# Nanobody substitutions at the surface of a DNA-binding protein

A glutamate on one helix of the target, a DNA-binding protein, lay against CDR2 of the starting nanobody, while CDR3 reached a loop near the target's C terminus. All structures and outcomes described here were computed, and none reflects a measured affinity.

Target sequence: MAGGGRVPAEASAEHQDFGAAVLEVVDSIPAGHVVTYGDVAALLGSRAARAVGTVLARSGGRHPWWRVVRAGGHPPRGHERDARPHYDAENTPLAAAPTECGYRVDYAMARWNANS

Starting nanobody: QVQLVESGGGLVQAGGSLRLSCAASGFTTPPFIMNWFRRAPGKEREFVAAILPTRGTIFYTDSVQGRFTISRDHAKNTVSLQMNSLRPEDTAVYYCAAVSSEPSGFTTYWGQGTRVTVSA

A model of the two together, with the target as the first chain:
Amino acid sequence: MAGGGRVPAEASAEHQDFGAAVLEVVDSIPAGHVVTYGDVAALLGSRAARAVGTVLARSGGRHPWWRVVRAGGHPPRGHERDARPHYDAENTPLAAAPTECGYRVDYAMARWNANS
Amino acid sequence: QVQLVESGGGLVQAGGSLRLSCAASGFTTPPFIMNWFRRAPGKEREFVAAILPTRGTIFYTDSVQGRFTISRDHAKNTVSLQMNSLRPEDTAVYYCAAVSSEPSGFTTYWGQGTRVTVSA
Repeated sequence: MAGGGRVPAEASAEHQDFGAAVLEVVDSIPAGHVVTYGDVAALLGSRAARAVGTVLARSGGRHPWWRVVRAGGHPPRGHERDARPHYDAENTPLAAAPTECGYRVDYAMARWNANS
Repeated sequence: QVQLVESGGGLVQAGGSLRLSCAASGFTTPPFIMNWFRRAPGKEREFVAAILPTRGTIFYTDSVQGRFTISRDHAKNTVSLQMNSLRPEDTAVYYCAAVSSEPSGFTTYWGQGTRVTVSA
């Protein structure tokens, strides 16, 4: 989703919506670290990891979306090529993977710990 | 030892109000997120409200929007839930939950719960 898209009604209504909360968590992830979609949902008391993905897709690329990965450290589906320069720039630990893109984030090494 | 202590539960008539409080202690670092959840009889525990530390973003489940207000005192590691216009369907055990960042990742700690009963 390119930048400048319209703000979804749920994201624009008030400070207490799920979308704004997702983006605040994502903005807190330090460079070189990642969490999963499920981690973000769980931090917010939600069972809806898919809703986290929807929020990020609608955010126009203005947030560090590459720091939220699929289970096992796999980059966002369909964005493996676009994510790679970010991981390289941030020195995010990577591992080989038997996938078309050939790599994943080494989740054990890159996992976000807010006290680090 | 990490402890979460809820208080303020009780019996109230529909339309009434209660204020719940949760004090967190024993954390090496302040908890990242403090939340309220609830469990109605025979149901799964469900999210009620959260307040985030960085920008103070607040999120409520739809059914309590406009009736409940969450607030947090970072200095005391406490969170409160002001519950107004209570309905019988708000009857539940209310749990404080604290998410702490630890070397192994995020860990959620749970209080013992405080019972809220809303009579018709």

Residues are numbered sequentially along each chain. Each candidate carried one nanobody substitution and was compared with the parent, the best design up to that point.

## CDR2 and the acidic helix

Thr57Ile replaced a threonine that rested on target Ala20 and Ala21 and hydrogen-bonded to Glu24. In the prediction, it seemed to hurt binding. No reliable pose emerged, but loss of the hydroxyl that could bond to Glu24 was a plausible cause.

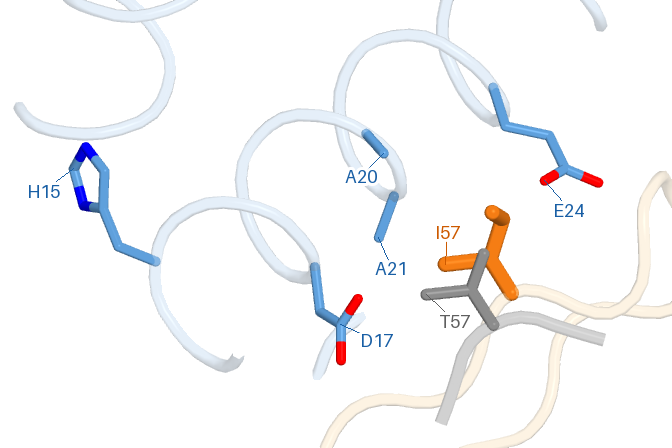
Thr57Ile is shown with the old side chain gray, the new one orange, and target residues including Ala20, Ala21 and Glu24 blue. Here and below, any dashes link polar atoms that lie close in one sampled model; the discussion ignores those that don't recur across predictions.

Thr54Asp changed a residue that met target Glu24 through packing and a backbone hydrogen bond. Predicted binding deteriorated sharply versus the parent. The pose was uncertain, though the added carboxylate was probably repelled by target Glu24 and Asp27.

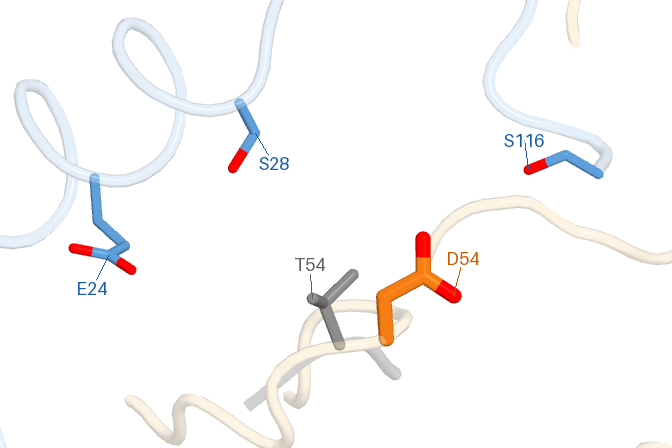
Thr54Asp is shown with target Glu24, Ser28 and Ser116.

Arg55Lys altered a residue that lay against target Glu24 and formed a salt bridge with Asp27. Owing to this substitution, the modelled complex weakened. It had no dependable pose, but since the charge was conserved, arginine's reach or branched guanidinium group may have mattered.

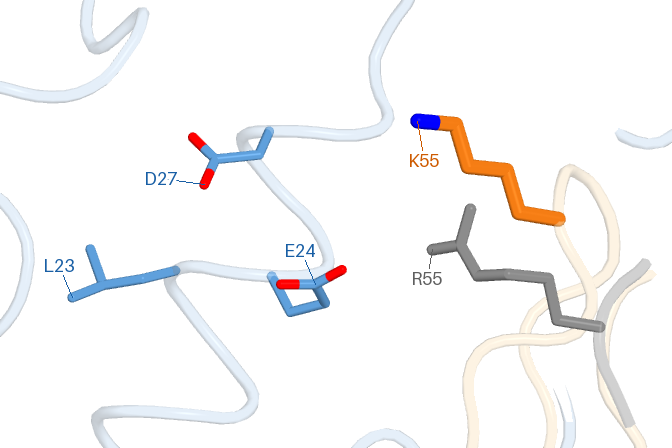
Arg55Lys is shown with target Leu23, Glu24 and Asp27.

## CDR3 and the C-terminal loop

Ser101Leu removed a serine hydrogen-bonded to target Asn113. Under this substitution, the interface was predicted to become much stronger, and the candidate became the parent. In a shifted pose, leucine lay against target Trp112, which binder Phe32 no longer touched. Covering the indole with a nonpolar side chain apparently outweighed the lost bond.

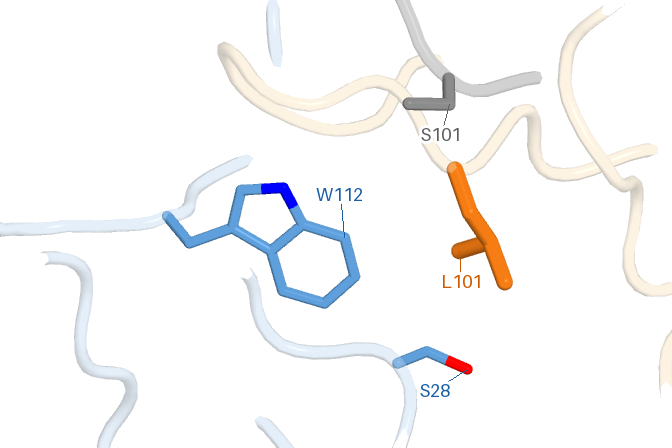
Ser101Leu is shown with target Ser28 and Trp112, the old binder overlaid on the new pose.

## CDR2 around target Glu24

Arg55Gly deleted the side chain that contacted target Glu24 and Asp27. It was predicted to be a major setback. No trustworthy pose resulted; the missing salt bridge and a more flexible loop could both have contributed.

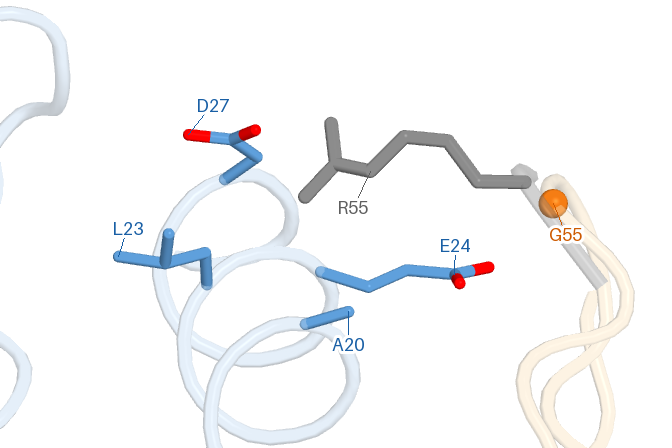
Arg55Gly is shown with target Ala20, Leu23, Glu24 and Asp27.

Thr57Lys put a long, charged chain where threonine met target Ala20, Ala21 and Glu24. The variant's affinity was estimated to be far lower than the parent's. Its placement was unresolved, but together with Thr57Ile, the result suggested a snug site suited to a small hydrogen-bonding residue.

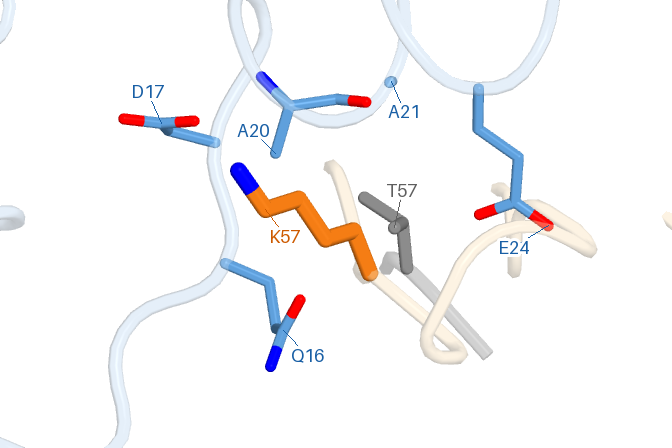
Thr57Lys is overlaid on the earlier design's pose beside target Ala20, Ala21 and Glu24.

Thr54Lys replaced the threonine whose backbone bonded to target Glu24. It seemed to help predicted binding and was carried forward. Lysine kept the Glu24 contacts and added a hydrogen bond to the backbone of target Asp27. As the pose moved, binder Phe32 and Ile33 regained packing while CDR3 lost some backbone bonds. Given the aspartate result, positive charge probably suited this acidic patch.

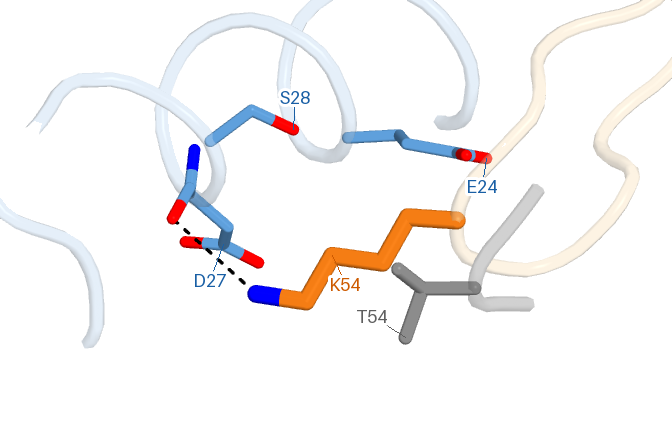
Thr54Lys is shown with target Glu24, Asp27 and Ser28.

Leu52Phe enlarged a residue nestled against target Ala21, Glu24 and Leu44. Computed binding deteriorated greatly versus the parent. The ring also reached target Val25, but the pose shifted and binder Lys54 lost Glu24, suggesting that the extra bulk displaced its neighbours.

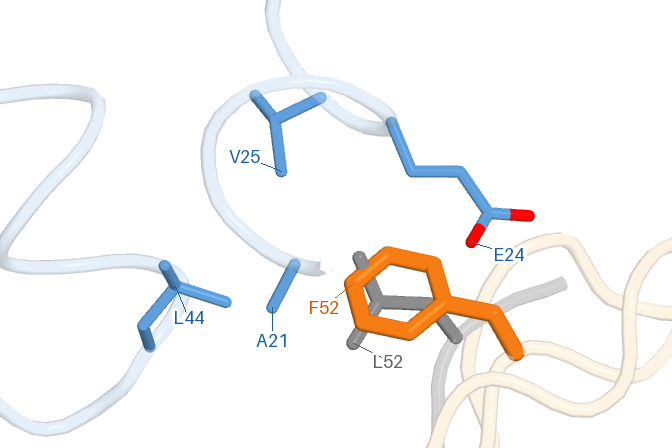
Leu52Phe is shown with target Ala21, Glu24, Val25 and Leu44.

Arg55Gly recurred in the Lys54 parent, where arginine still engaged target Glu24 and Asp27. Owing to the change, the modelled complex weakened markedly. Glycine made no lasting contact, and binder Thr57 lost its backbone bond to Glu24 as the pose moved. The adjacent lysine apparently could not stand in for arginine.

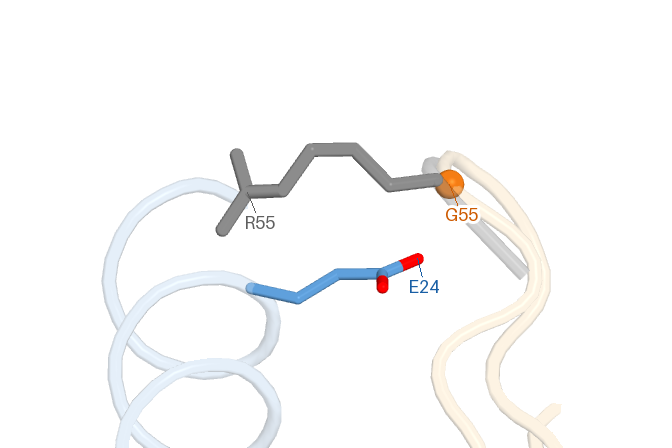
Arg55Gly is shown with target Glu24, the old binder overlaid on the new pose.

Leu52Trp placed an indole where leucine touched target Ala21, Glu24 and Leu44. Under it, the interface was expected to become much weaker. No pose could be assigned with confidence; as with phenylalanine, crowding against the helix was the likely difficulty.

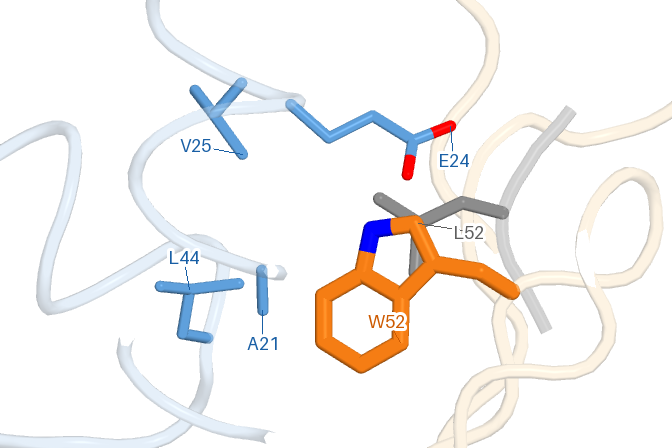
Leu52Trp is shown with target Ala21, Glu24, Val25 and Leu44.

## CDR3 around target Arg111 and Trp112

Ser104Asp changed a residue whose backbone bonded to target Arg111. It seemed not to matter for predicted binding and was not retained. Aspartate kept the same bond, which presumably needed no particular side chain.

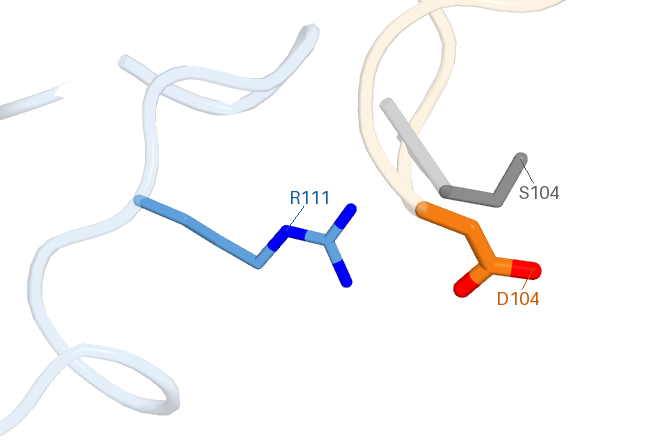
Ser104Asp is shown with target Arg111.

Phe106Trp enlarged the ring lying on target Leu43 and Trp112. Predicted binding improved, and this candidate became the parent. Tryptophan kept both contacts, added target Asp39, Asn113 and Ala114, and paired its backbone with those of Asn113 and Asn115. Binder Phe32 moved onto target Glu24, Val25 and Leu43 in the shifted pose. The broader ring probably bridged helix and loop more fully.

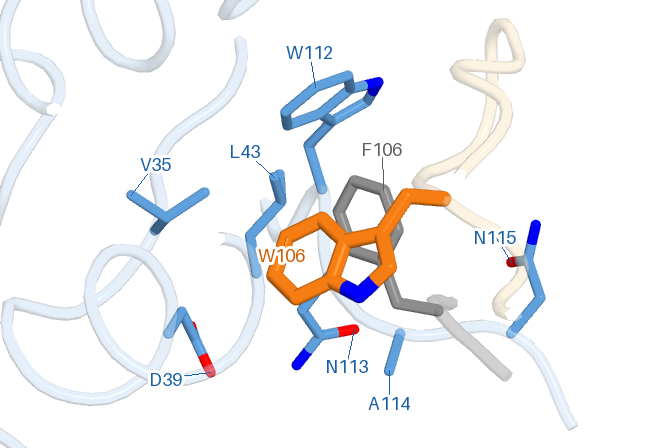
Phe106Trp is shown with target Asp39, Leu43 and Trp112 through Asn115.

Trp106His shrank the ring spanning target Asp39, Leu43 and the C-terminal loop. The variant's affinity was estimated to be far below the parent's. Histidine kept most contacts and bonded to the backbone of target Trp112, but it lost Asp39, and binder Phe32 lost its new packing. A large nonpolar surface appeared to matter more than an extra hydrogen bond.

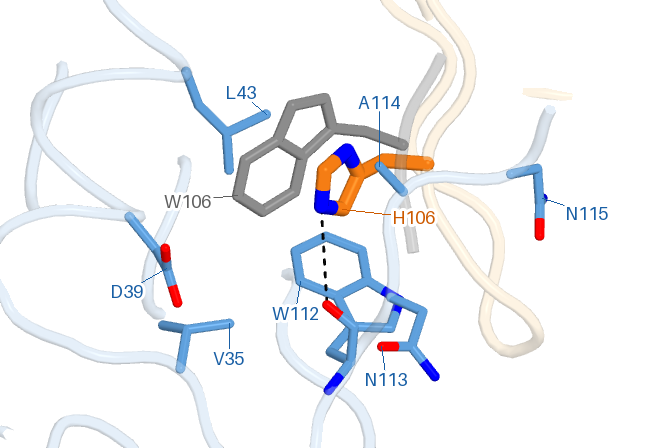
Trp106His is shown with target Asp39, Leu43 and Trp112 through Asn115.

## Polar surfaces facing CDR2 and CDR3

Lys54Arg exchanged a residue that by then only grazed target Glu24. It seemed to leave modelled binding unchanged, so lysine stayed. Arginine's contact was equally faint, and the shared positive charge may have made the two interchangeable.

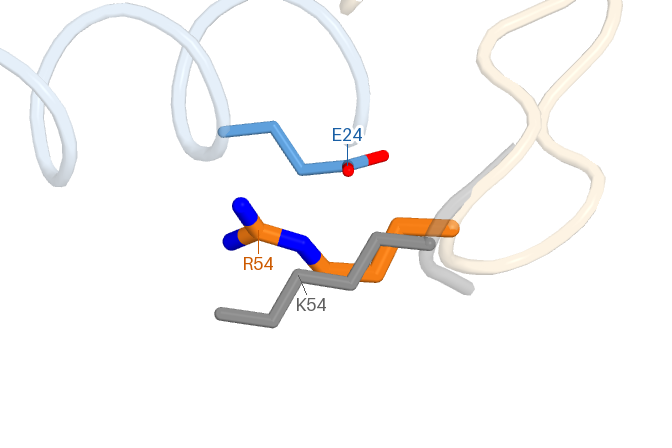
Lys54Arg is shown with target Glu24.

Ser104Asn replaced a serine that in this parent hydrogen-bonded to target Asn115. Predicted binding held steady, and serine was kept. Asparagine merely brushed target Arg111, Trp112, Asn113 and Asn115, implying that the serine's bond contributed little.

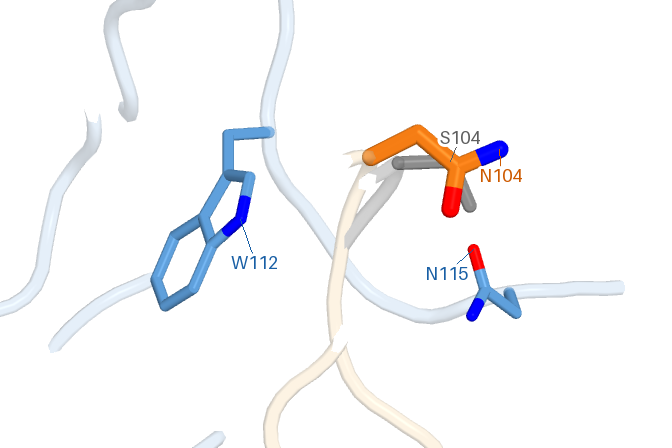
Ser104Asn is shown with target Trp112 and Asn115.

Glu102Ala truncated a residue that bonded to target Asn115 and, through its backbone, to Trp112. Owing to this substitution, the computed complex weakened greatly. Only the backbone bond survived, suggesting that the carboxylate's hold on Asn115 was important.

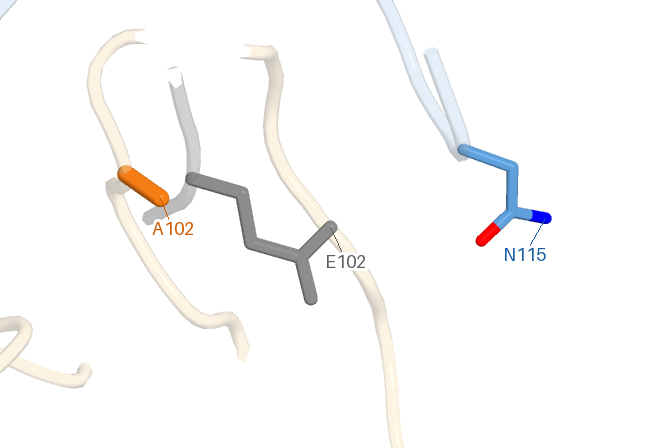
Glu102Ala is shown with target Asn115.

Ile58Thr altered a residue in marginal contact with target Asp17. Under it, the interface was predicted to become weaker. Threonine's own contact was just as slight, but binder Thr57 lost its packing on target Ala20 and its hydrogen bond to Glu24, so the effect was probably indirect.

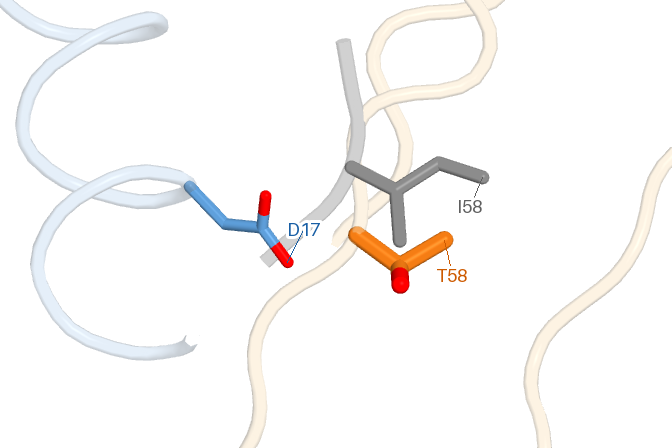
Ile58Thr is shown with target Asp17.

## CDR1 between the helices

Phe32Leu removed a ring that touched target Glu24, Val25 and Leu43. It was predicted to be a severe setback. Leucine only skimmed target Glu24, Val25 and Ser28, and binder Pro103 and Thr107 lost hydrogen bonds to the C-terminal loop. The smaller side chain was probably unable to span both helices.

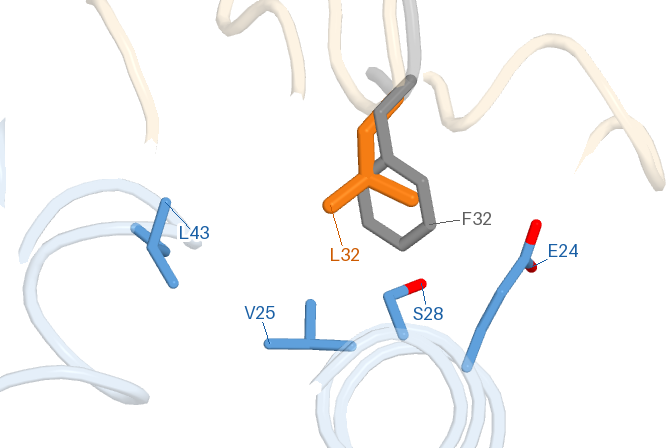
Phe32Leu is shown with target Glu24, Val25, Ser28 and Leu43.

## The whole interface

The best design was Thr54Lys+Ser101Leu+Phe106Trp. Its interface was modelled with confidence, and it was predicted to bind far better than the start.

Final sequence: QVQLVESGGGLVQAGGSLRLSCAASGFTTPPFIMNWFRRAPGKEREFVAAILPKRGTIFYTDSVQGRFTISRDHAKNTVSLQMNSLRPEDTAVYYCAAVSLEPSGWTTYWGQGTRVTVSA

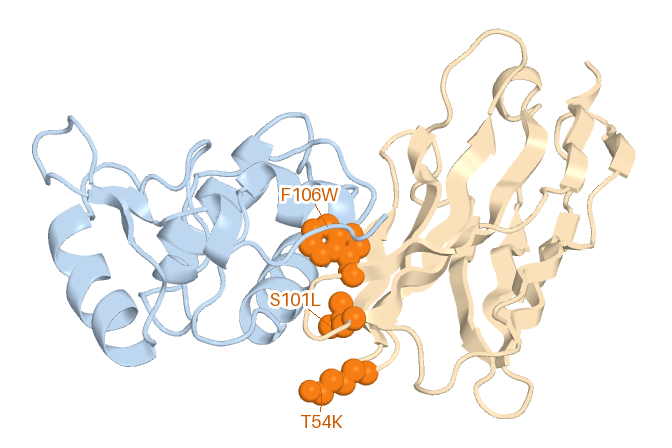
The final complex is shown with the target pale blue, the binder pale orange, and the side chains of Thr54Lys+Ser101Leu+Phe106Trp as orange spheres.

The predictions favored nonpolar cover over target Leu43 and Trp112, supplied by binder Phe32, Leu101 and Trp106, with binder Glu102 bonding to target Asn115. Along the helix bearing target Glu24, they favored a binder with leucine at 52, a positive residue at 54, arginine at 55 and threonine at 57, apparently supported by isoleucine at 58. Binder position 104 tolerated both polar replacements tried.

The predictions disfavored aromatic bulk at binder position 52, negative charge at 54, lysine or glycine at 55, larger residues at 57, and smaller side chains at 32, 58, 102 and 106.